The nanobody covers a patch of helices and loops on its target, a nitroreductase family deazaflavin-dependent oxidoreductase from Chloroflexota. The patch mixes charged side chains, arginines in particular, with aromatic rings and exposed backbone.

Target sequence: MTSWNEHNLGVIEQFRAKGGRDGARPLLLLTTTGAKSGRPHTTPLMYLADGDRFAVIASKGGAANHPDWYWNLVANPSVRVEVGGESFETQARVAEPEERDRLFALQAERYPFFAGYQKKVKRRIPVVVLQRRTRQSP

Starting nanobody: QVQLVESGGGLVQVGGSLRLSCVVSGSVDFDGPIGWYRQAPGKRREMVADILLTGKTDYAGSVKGRFTISRDNAKKTSYLQMNNVKPEDTGVYYCRLEPPDDYWGQGTQVTVSS

The predicted pose of the binder on its target:
Amino acid sequence: MTSWNEHNLGVIEQFRAKGGRDGARPLLLLTTTGAKSGRPHTTPLMYLADGDRFAVIASKGGAANHPDWYWNLVANPSVRVEVGGESFETQARVAEPEERDRLFALQAERYPFFAGYQKKVKRRIPVVVLQRRTRQSP
Amino acid sequence: QVQLVESGGGLVQVGGSLRLSCVVSGSVDFDGPIGWYRQAPGKRREMVADILLTGKTDYAGSVKGRFTISRDNAKKTSYLQMNNVKPEDTGVYYCRLEPPDDYWGQGTQVTVSS
């Protein structure tokens, strides 16, 4: 029951202070709307760039259940991304099986511990694709 | 516990060659990317090269064709062969290993002189 939010706040603060670029892993900040609370929740995530899109893996370090941010964006796919000193709105979607497998394999090729997480759990770890919106949706 | 030790740095003349080594010790899986980064005074640390467990390599454009990265997984070691060095290659070279954690070495100085 360690304050996961307190840890994440520390990571977020460091991310913003450095602009996320001084040899750091490819991180973005994802802000979702809480599915139950309606409040914003910001989570730092590793990402894979896929063209102009960002792929994030809902691995939760190999935990048995999907992370809260996954369920939040299923409920409300309008989410905010902060990366490279920019902040913008994206449309989130859960990748279909073929796209999921491709993106997961690409990320696991570089970071094999993602494949390790998949072996530890019975759930198929989702991949979420974040697409920058070309303009604000009303 | 986990330690990355770079060696092989020093003074090298323009156009010369130098080979850096990074030995990883401690209780750590040697299965993530291992790479080399460099930092010149007053500049940000930049990626030079990395190599995946599969052997796939990536290089900064400024060193492509001149530097070669390799890894010896049995020895938990990475090598950076630096050929045809230029003055802009001067800096501190750091080794980085990326299992779930992110480990850095202390760096080795490379100075390119004319």

Every structure and effect here comes from comparing computed interfaces, and none is measured. Residues are numbered sequentially along each chain, without an antibody numbering scheme. Mutations are always in the binder, and the starting design is the first running best.

## Mutant 1

Binder E98 in CDR3 forms salt bridges with target R25 and R110 and rests against Y111. Its neighbour P99 makes a backbone hydrogen bond to R25, while T54 in CDR2 grazes target E109. Say we introduce T54->D, E98->L and P99->A. Is the prediction a gain, a loss or no real change in binding?

A large loss, with no reliable bound structure. Leucine cannot pair with either arginine, which may matter, but the three mutations cannot be separated.

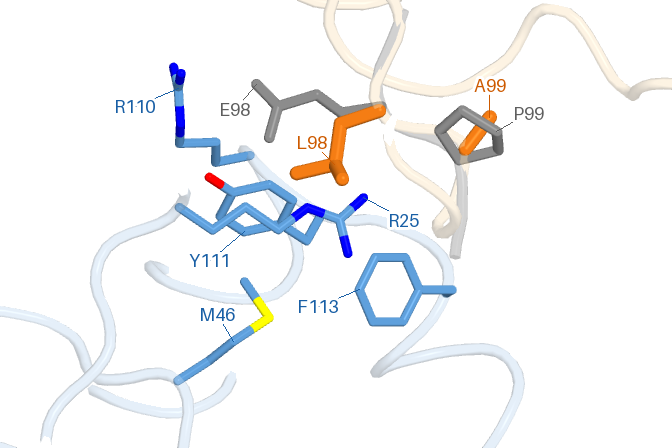
E98->L and P99->A are overlaid on the earlier pose near target R25, R110 and Y111, with old side chains gray, new ones orange and target residues blue. These views use one predicted model apiece and draw its polar contacts as dashes; the description keeps to bonds found in a majority of the models.

## Mutant 2

In CDR1, D31 brushes target P112 and P33 lies against target R110 and Y111. P100 in CDR3 contacts target F113 and hydrogen-bonds to R25 through the backbone. Would the D31->S, P33->D, P100->I mutant be expected to outcompete the running best?

No, it would plausibly lose by a wide margin, and its placement is uncertain. Removing two prolines could loosen both loops, though no single mutation can be blamed.

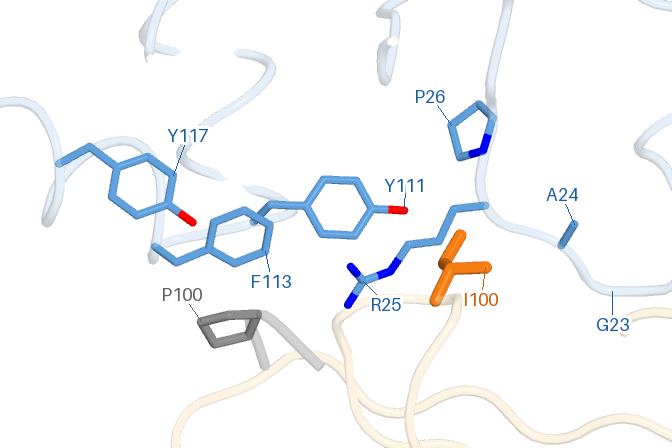
P100->I is overlaid on the earlier pose near target R25, F113 and Y117.

## Mutant 3

G32 in CDR1 just reaches target P112. R96 in CDR3 hydrogen-bonds to the backbone of target G23 but sits near the like-charged R25, which P99 holds by a backbone bond. Are G32->I, R96->K and P99->N together predicted to be beneficial, detrimental or neutral?

Strongly detrimental. With no trustworthy complex to inspect, the cause remains open.

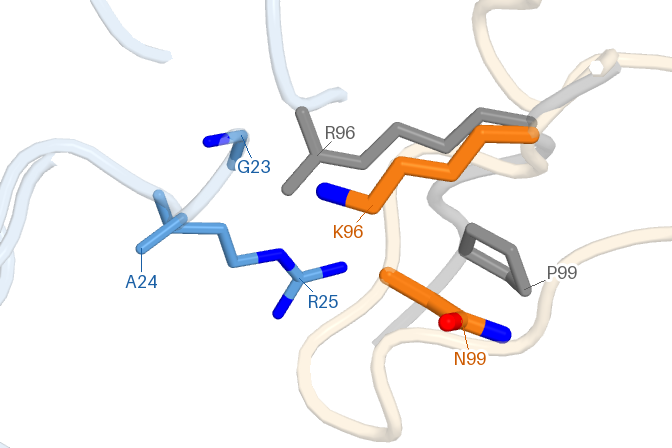
P99->N and R96->K are overlaid on the earlier pose beside target G23, A24 and R25.

## Mutant 4

L52 in CDR2 leans on target E109 and R110, and both P99 and D101 in CDR3 make backbone hydrogen bonds to target R25. Going by prediction, would you keep or drop L52->K, P99->D and D101->V?

Drop it; modelled binding suffers badly and the pose is unresolved. Lysine might be repelled by R110, but the CDR3 mutations could also contribute.

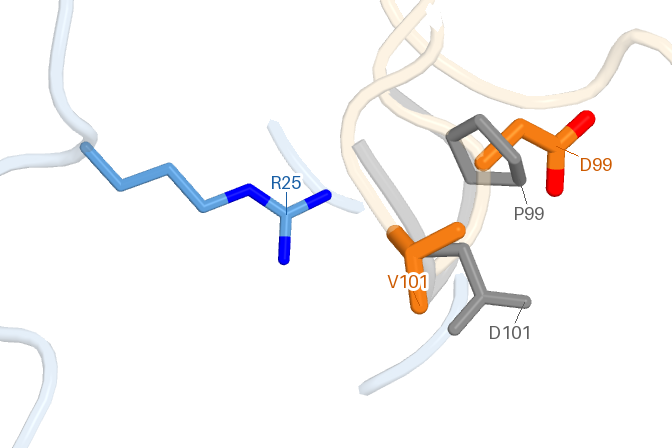
D101->V and P99->D are overlaid on the earlier pose next to target R25.

## Mutant 5

L52->H alone changes the leucine lying against target E109 and R110. Does this mutant show enhanced predicted affinity over the running best?

No, it is greatly diminished, and no dependable pose emerges. Leucine probably suits the nonpolar stems of these two charged side chains better than a flat, polar ring does.

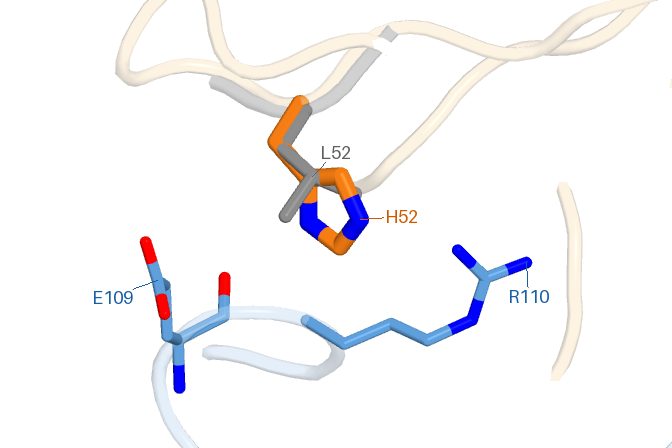
L52->H is shown beside target E109 and R110.

## Mutant 6

K56 in CDR2 has only slight contact with target E109. E98 bridges target R25 and R110, and P99 bonds to R25. Suppose we make K56->Y, E98->F and P99->S. Does computed binding rise, fall or hold?

It falls steeply, leaving no credible complex. Phenylalanine could stack on an arginine but cannot balance its charge, one possible explanation among three mutations.

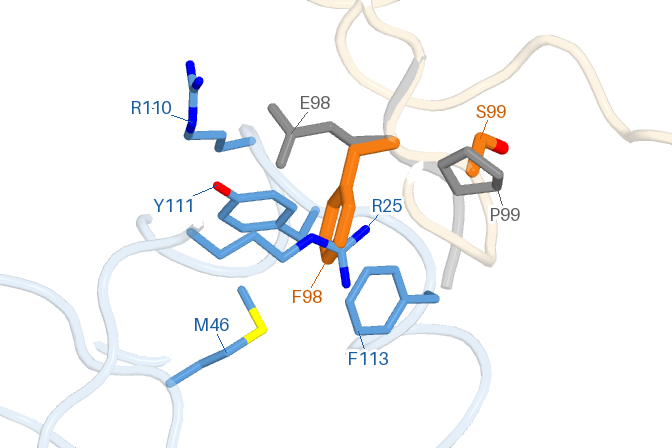
E98->F and P99->S are overlaid on the earlier pose among target R25, R110, Y111 and F113.

## Mutant 7

L52 and K56 both meet target E109, with L52 also on R110, while P100 touches target R25 and F113. Would L52->F, K56->Y and P100->Y be expected to beat the running best?

No, this mutant would plausibly lose heavily. Three aromatic rings may crowd the interface, but the placement is too uncertain to confirm a clash.

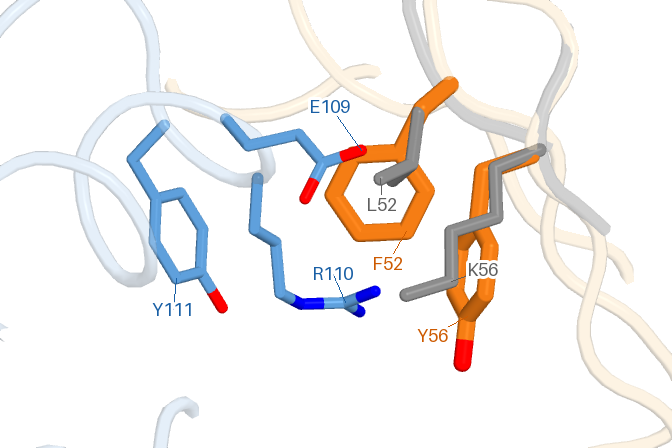
L52->F and K56->Y are overlaid on the earlier pose near target E109, R110 and Y111.

## Mutant 8

Three CDR3 acids meet target R25: E98 by a salt bridge, D101 by a backbone bond and D102 by packing. E98 also pairs with target R110. Which label fits the predicted effect of E98->L, D101->N and D102->S: beneficial, detrimental or neutral?

Detrimental, by a lot, with no convincing pose. Stripping three negative charges probably leaves the loop poorly matched to the arginines.

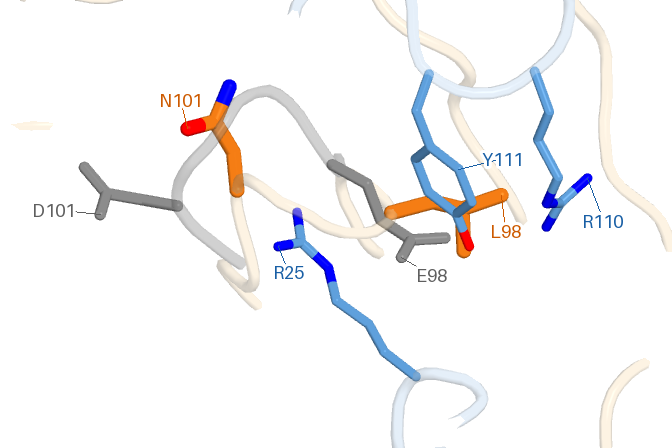
E98->L and D101->N are overlaid on the earlier pose near target R25, R110 and Y111.

## Mutant 9

D50 in CDR2 forms a salt bridge with target R110. Would the prediction have you keep D50->S or drop it?

Drop it; expected binding is far weaker and the binder finds no settled position. Serine is short and uncharged, so this single mutation suggests that the salt bridge is an anchor.

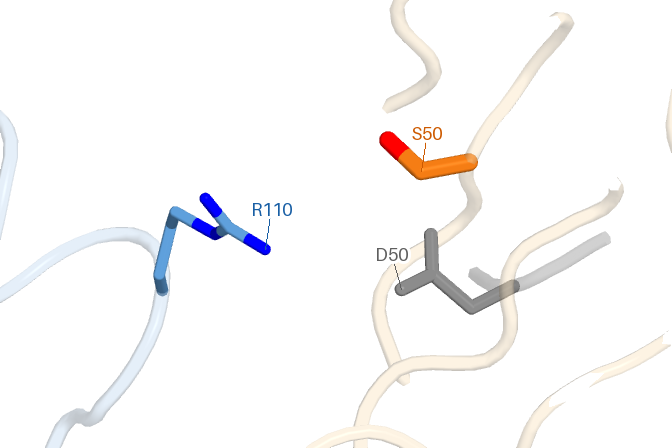
D50->S is shown beside target R110.

## Mutant 10

P33 rests on target R110 and Y111, while P99 and D101 hold target R25 through backbone bonds. Do P33->G, P99->Q and D101->S enhance predicted affinity?

No, they diminish it sharply, and the complex is poorly defined. Glycine offers no packing surface and adds flexibility, although its share of the loss is unknown.

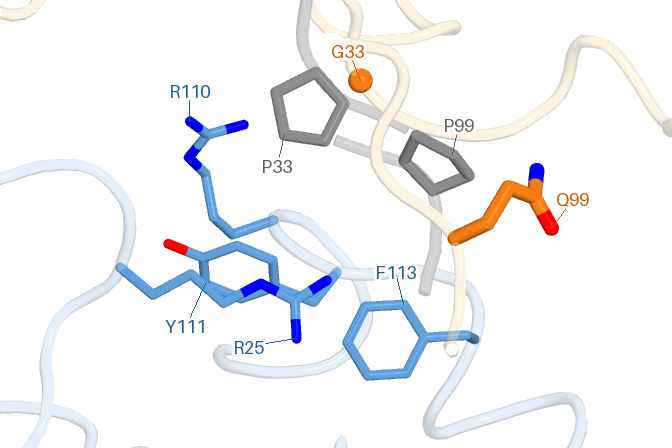
P99->Q and P33->G are shown with target R25, R110, Y111 and F113.

## Mutant 11

R96 reaches the backbone of target G23 while lying close to target R25. Say we make only R96->K. Gain, loss or no real change in modelled binding?

A large loss, without a reliable pose. Lysine keeps the positive charge near R25 and may fail to reproduce arginine's hydrogen bond. This mutation could by itself account for mutant 3.

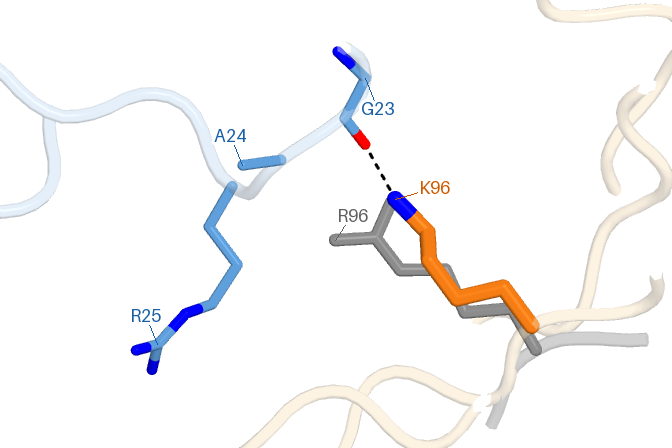
R96->K is shown with target G23, A24 and R25.

## Mutant 12

P100 sits against target F113 and makes a backbone hydrogen bond to target R25. Would P100->K be expected to outcompete the running best?

Yes, plausibly by a wide margin, and it becomes the running best. K100 keeps both contacts. Elsewhere, binder T54 gains a hydrogen bond to target E109, and D101 loses its backbone bond to R25.

Lysine's long nonpolar stem can lie along an aromatic ring, and releasing the proline may let CDR3 settle differently. The modest contact changes do not fully explain so large a gain.

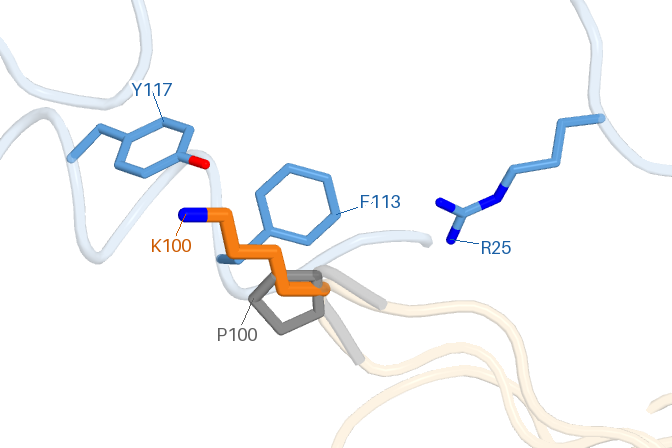
P100->K is shown with target R25, F113 and Y117.

## Mutant 13

With K100 carried forward, L52 still lies against target E109 and R110. Is L52->P predicted to be beneficial, detrimental or neutral?

Severely detrimental, with no clear binding position. Proline is nonpolar too, but it has less reach and may distort CDR2. Together with the histidine result, this suggests that leucine's shape matters.

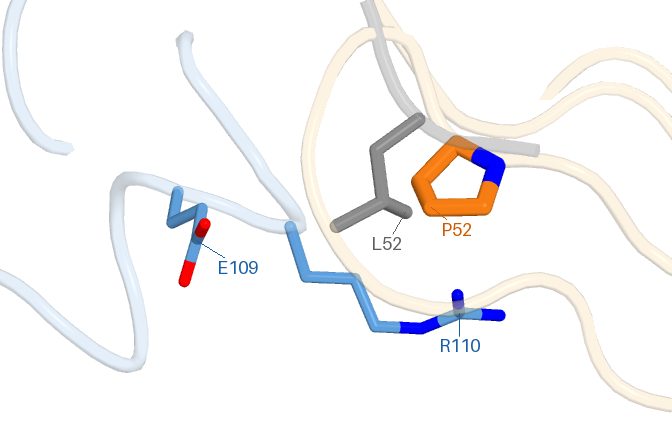
L52->P is shown beside target E109 and R110.

## Mutant 14

D50 pairs with target R110, D102 presses against target R25, and D101 now only skims R25. On the computed evidence, would you keep or drop D50->S, D101->G and D102->E?

Drop it; predicted binding suffers greatly and no firm pose appears. D50->S was damaging alone in the starting design, so we learn little about the other two mutations.

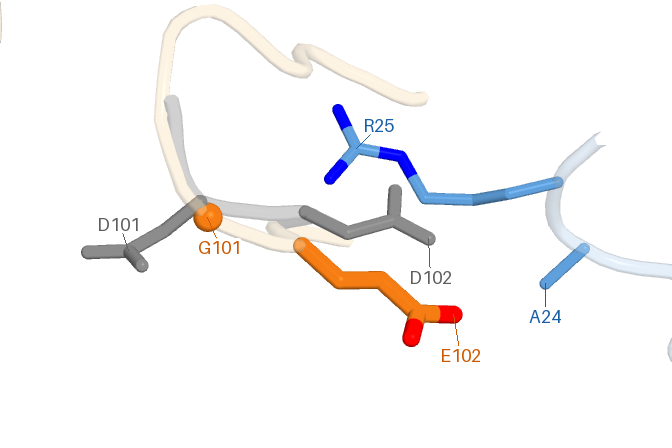
D102->E and D101->G are overlaid on the earlier pose near target A24 and R25.

## Mutant 15

In the running best, R96 still puts a positive charge near target R25. Does R96->V enhance predicted affinity?

No, it is much diminished. V96 nestles against target A24, as do binder Y37 and E98, and D102 gains a salt bridge to R25. However, E98 loses its bridges to both R25 and R110, and T54 loses its bond to target E109. Those losses probably outweigh the added packing and the relief of repulsion.

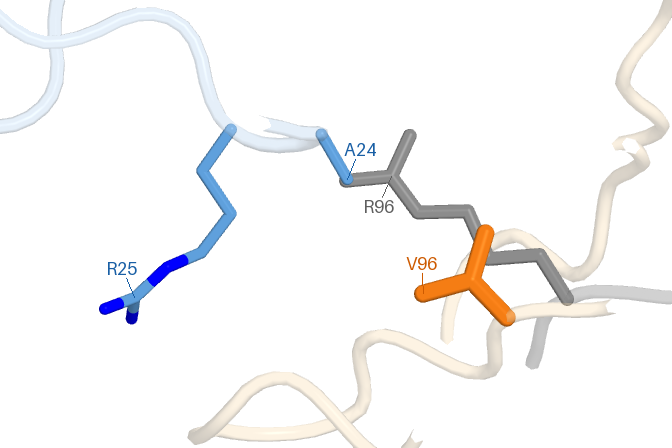
R96->V is shown beside target A24 and R25.

## Mutant 16

P33 contacts target R110 and Y111, T54 hydrogen-bonds to target E109, and D102 lies against target R25. Say we introduce P33->I, T54->Y and D102->P. Gain, loss or no real change in expected binding?

A large loss, and the pose cannot be trusted. All three CDRs change at once, so the cause cannot be assigned.

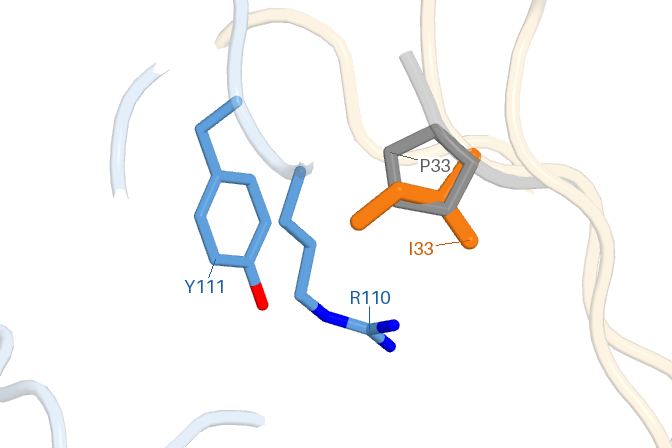
P33->I is overlaid on the earlier pose against target R110 and Y111.

## Mutant 17

Three CDR3 residues lie by target R25: R96 brings a like charge, P99 makes a backbone bond and D101 touches lightly. Would R96->V, P99->N and D101->V be expected to outcompete the running best?

Yes, plausibly by a long way, and all three are kept. V96 and framework Y37 meet target A24, while framework R45 gains a salt bridge and a hydrogen bond to the backbone of target D22. N99 only grazes target R25, M46 and F113, and V101 grazes R25. Binder L52 and T54 lose their contacts with target E109.

E98 gives up its salt bridge to R25 but, unlike in mutant 15, keeps the one to R110. Since R96->V alone is predicted to do harm, N99, V101 or both may let the loop accommodate valine while preserving that bridge.

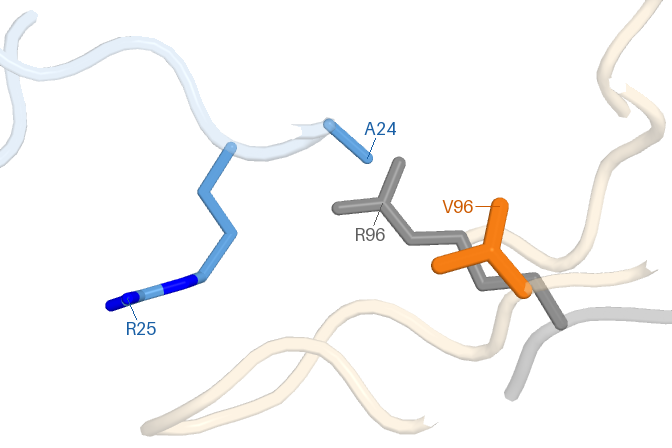
R96->V is shown with target A24 and R25.

## The resulting design

The overall best is mutant 17, carrying R96->V, P99->N, P100->K and D101->V. It is predicted to bind far better than the starting design, with a confidently modelled interface.

Final nanobody: QVQLVESGGGLVQVGGSLRLSCVVSGSVDFDGPIGWYRQAPGKRREMVADILLTGKTDYAGSVKGRFTISRDNAKKTSYLQMNNVKPEDTGVYYCVLENKVDYWGQGTQVTVSS

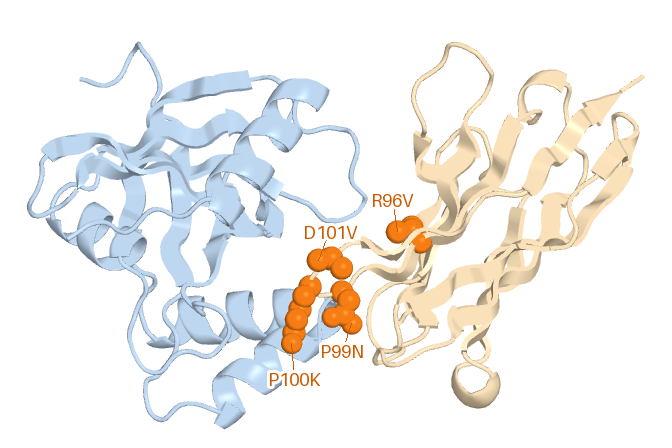
The whole final complex shows the target in pale blue and the binder in pale orange, with side chains that differ from the start as orange spheres.

## What this target wants

The predictions favor acids facing the target's arginines. Binder D50 and E98 pair with R110, and D102 pairs with R25 while hydrogen-bonding to the backbone of target A24 and R25. Around R110 they favor compact nonpolar packing from binder L52 and P33, with P33 also covering target Y111.

Lysine at binder position 100 is the one mutation favored on its own, and in the final model it lies against target F113 and Y117. Small, nonpolar V96 suits target A24, but is favored only in the company of N99 and V101. Binder Y37 and W104 also cover A24, while positive R45 and K56 pair with target D22 and E109.

The predictions argue against serine at binder position 50, histidine or proline at 52, and lysine or an unaccompanied valine at 96. Every mutant replacing E98 or P33 also fares badly, though always alongside other mutations. Above all, they favor adding contacts around target D22 and A24 while keeping both salt bridges to R110.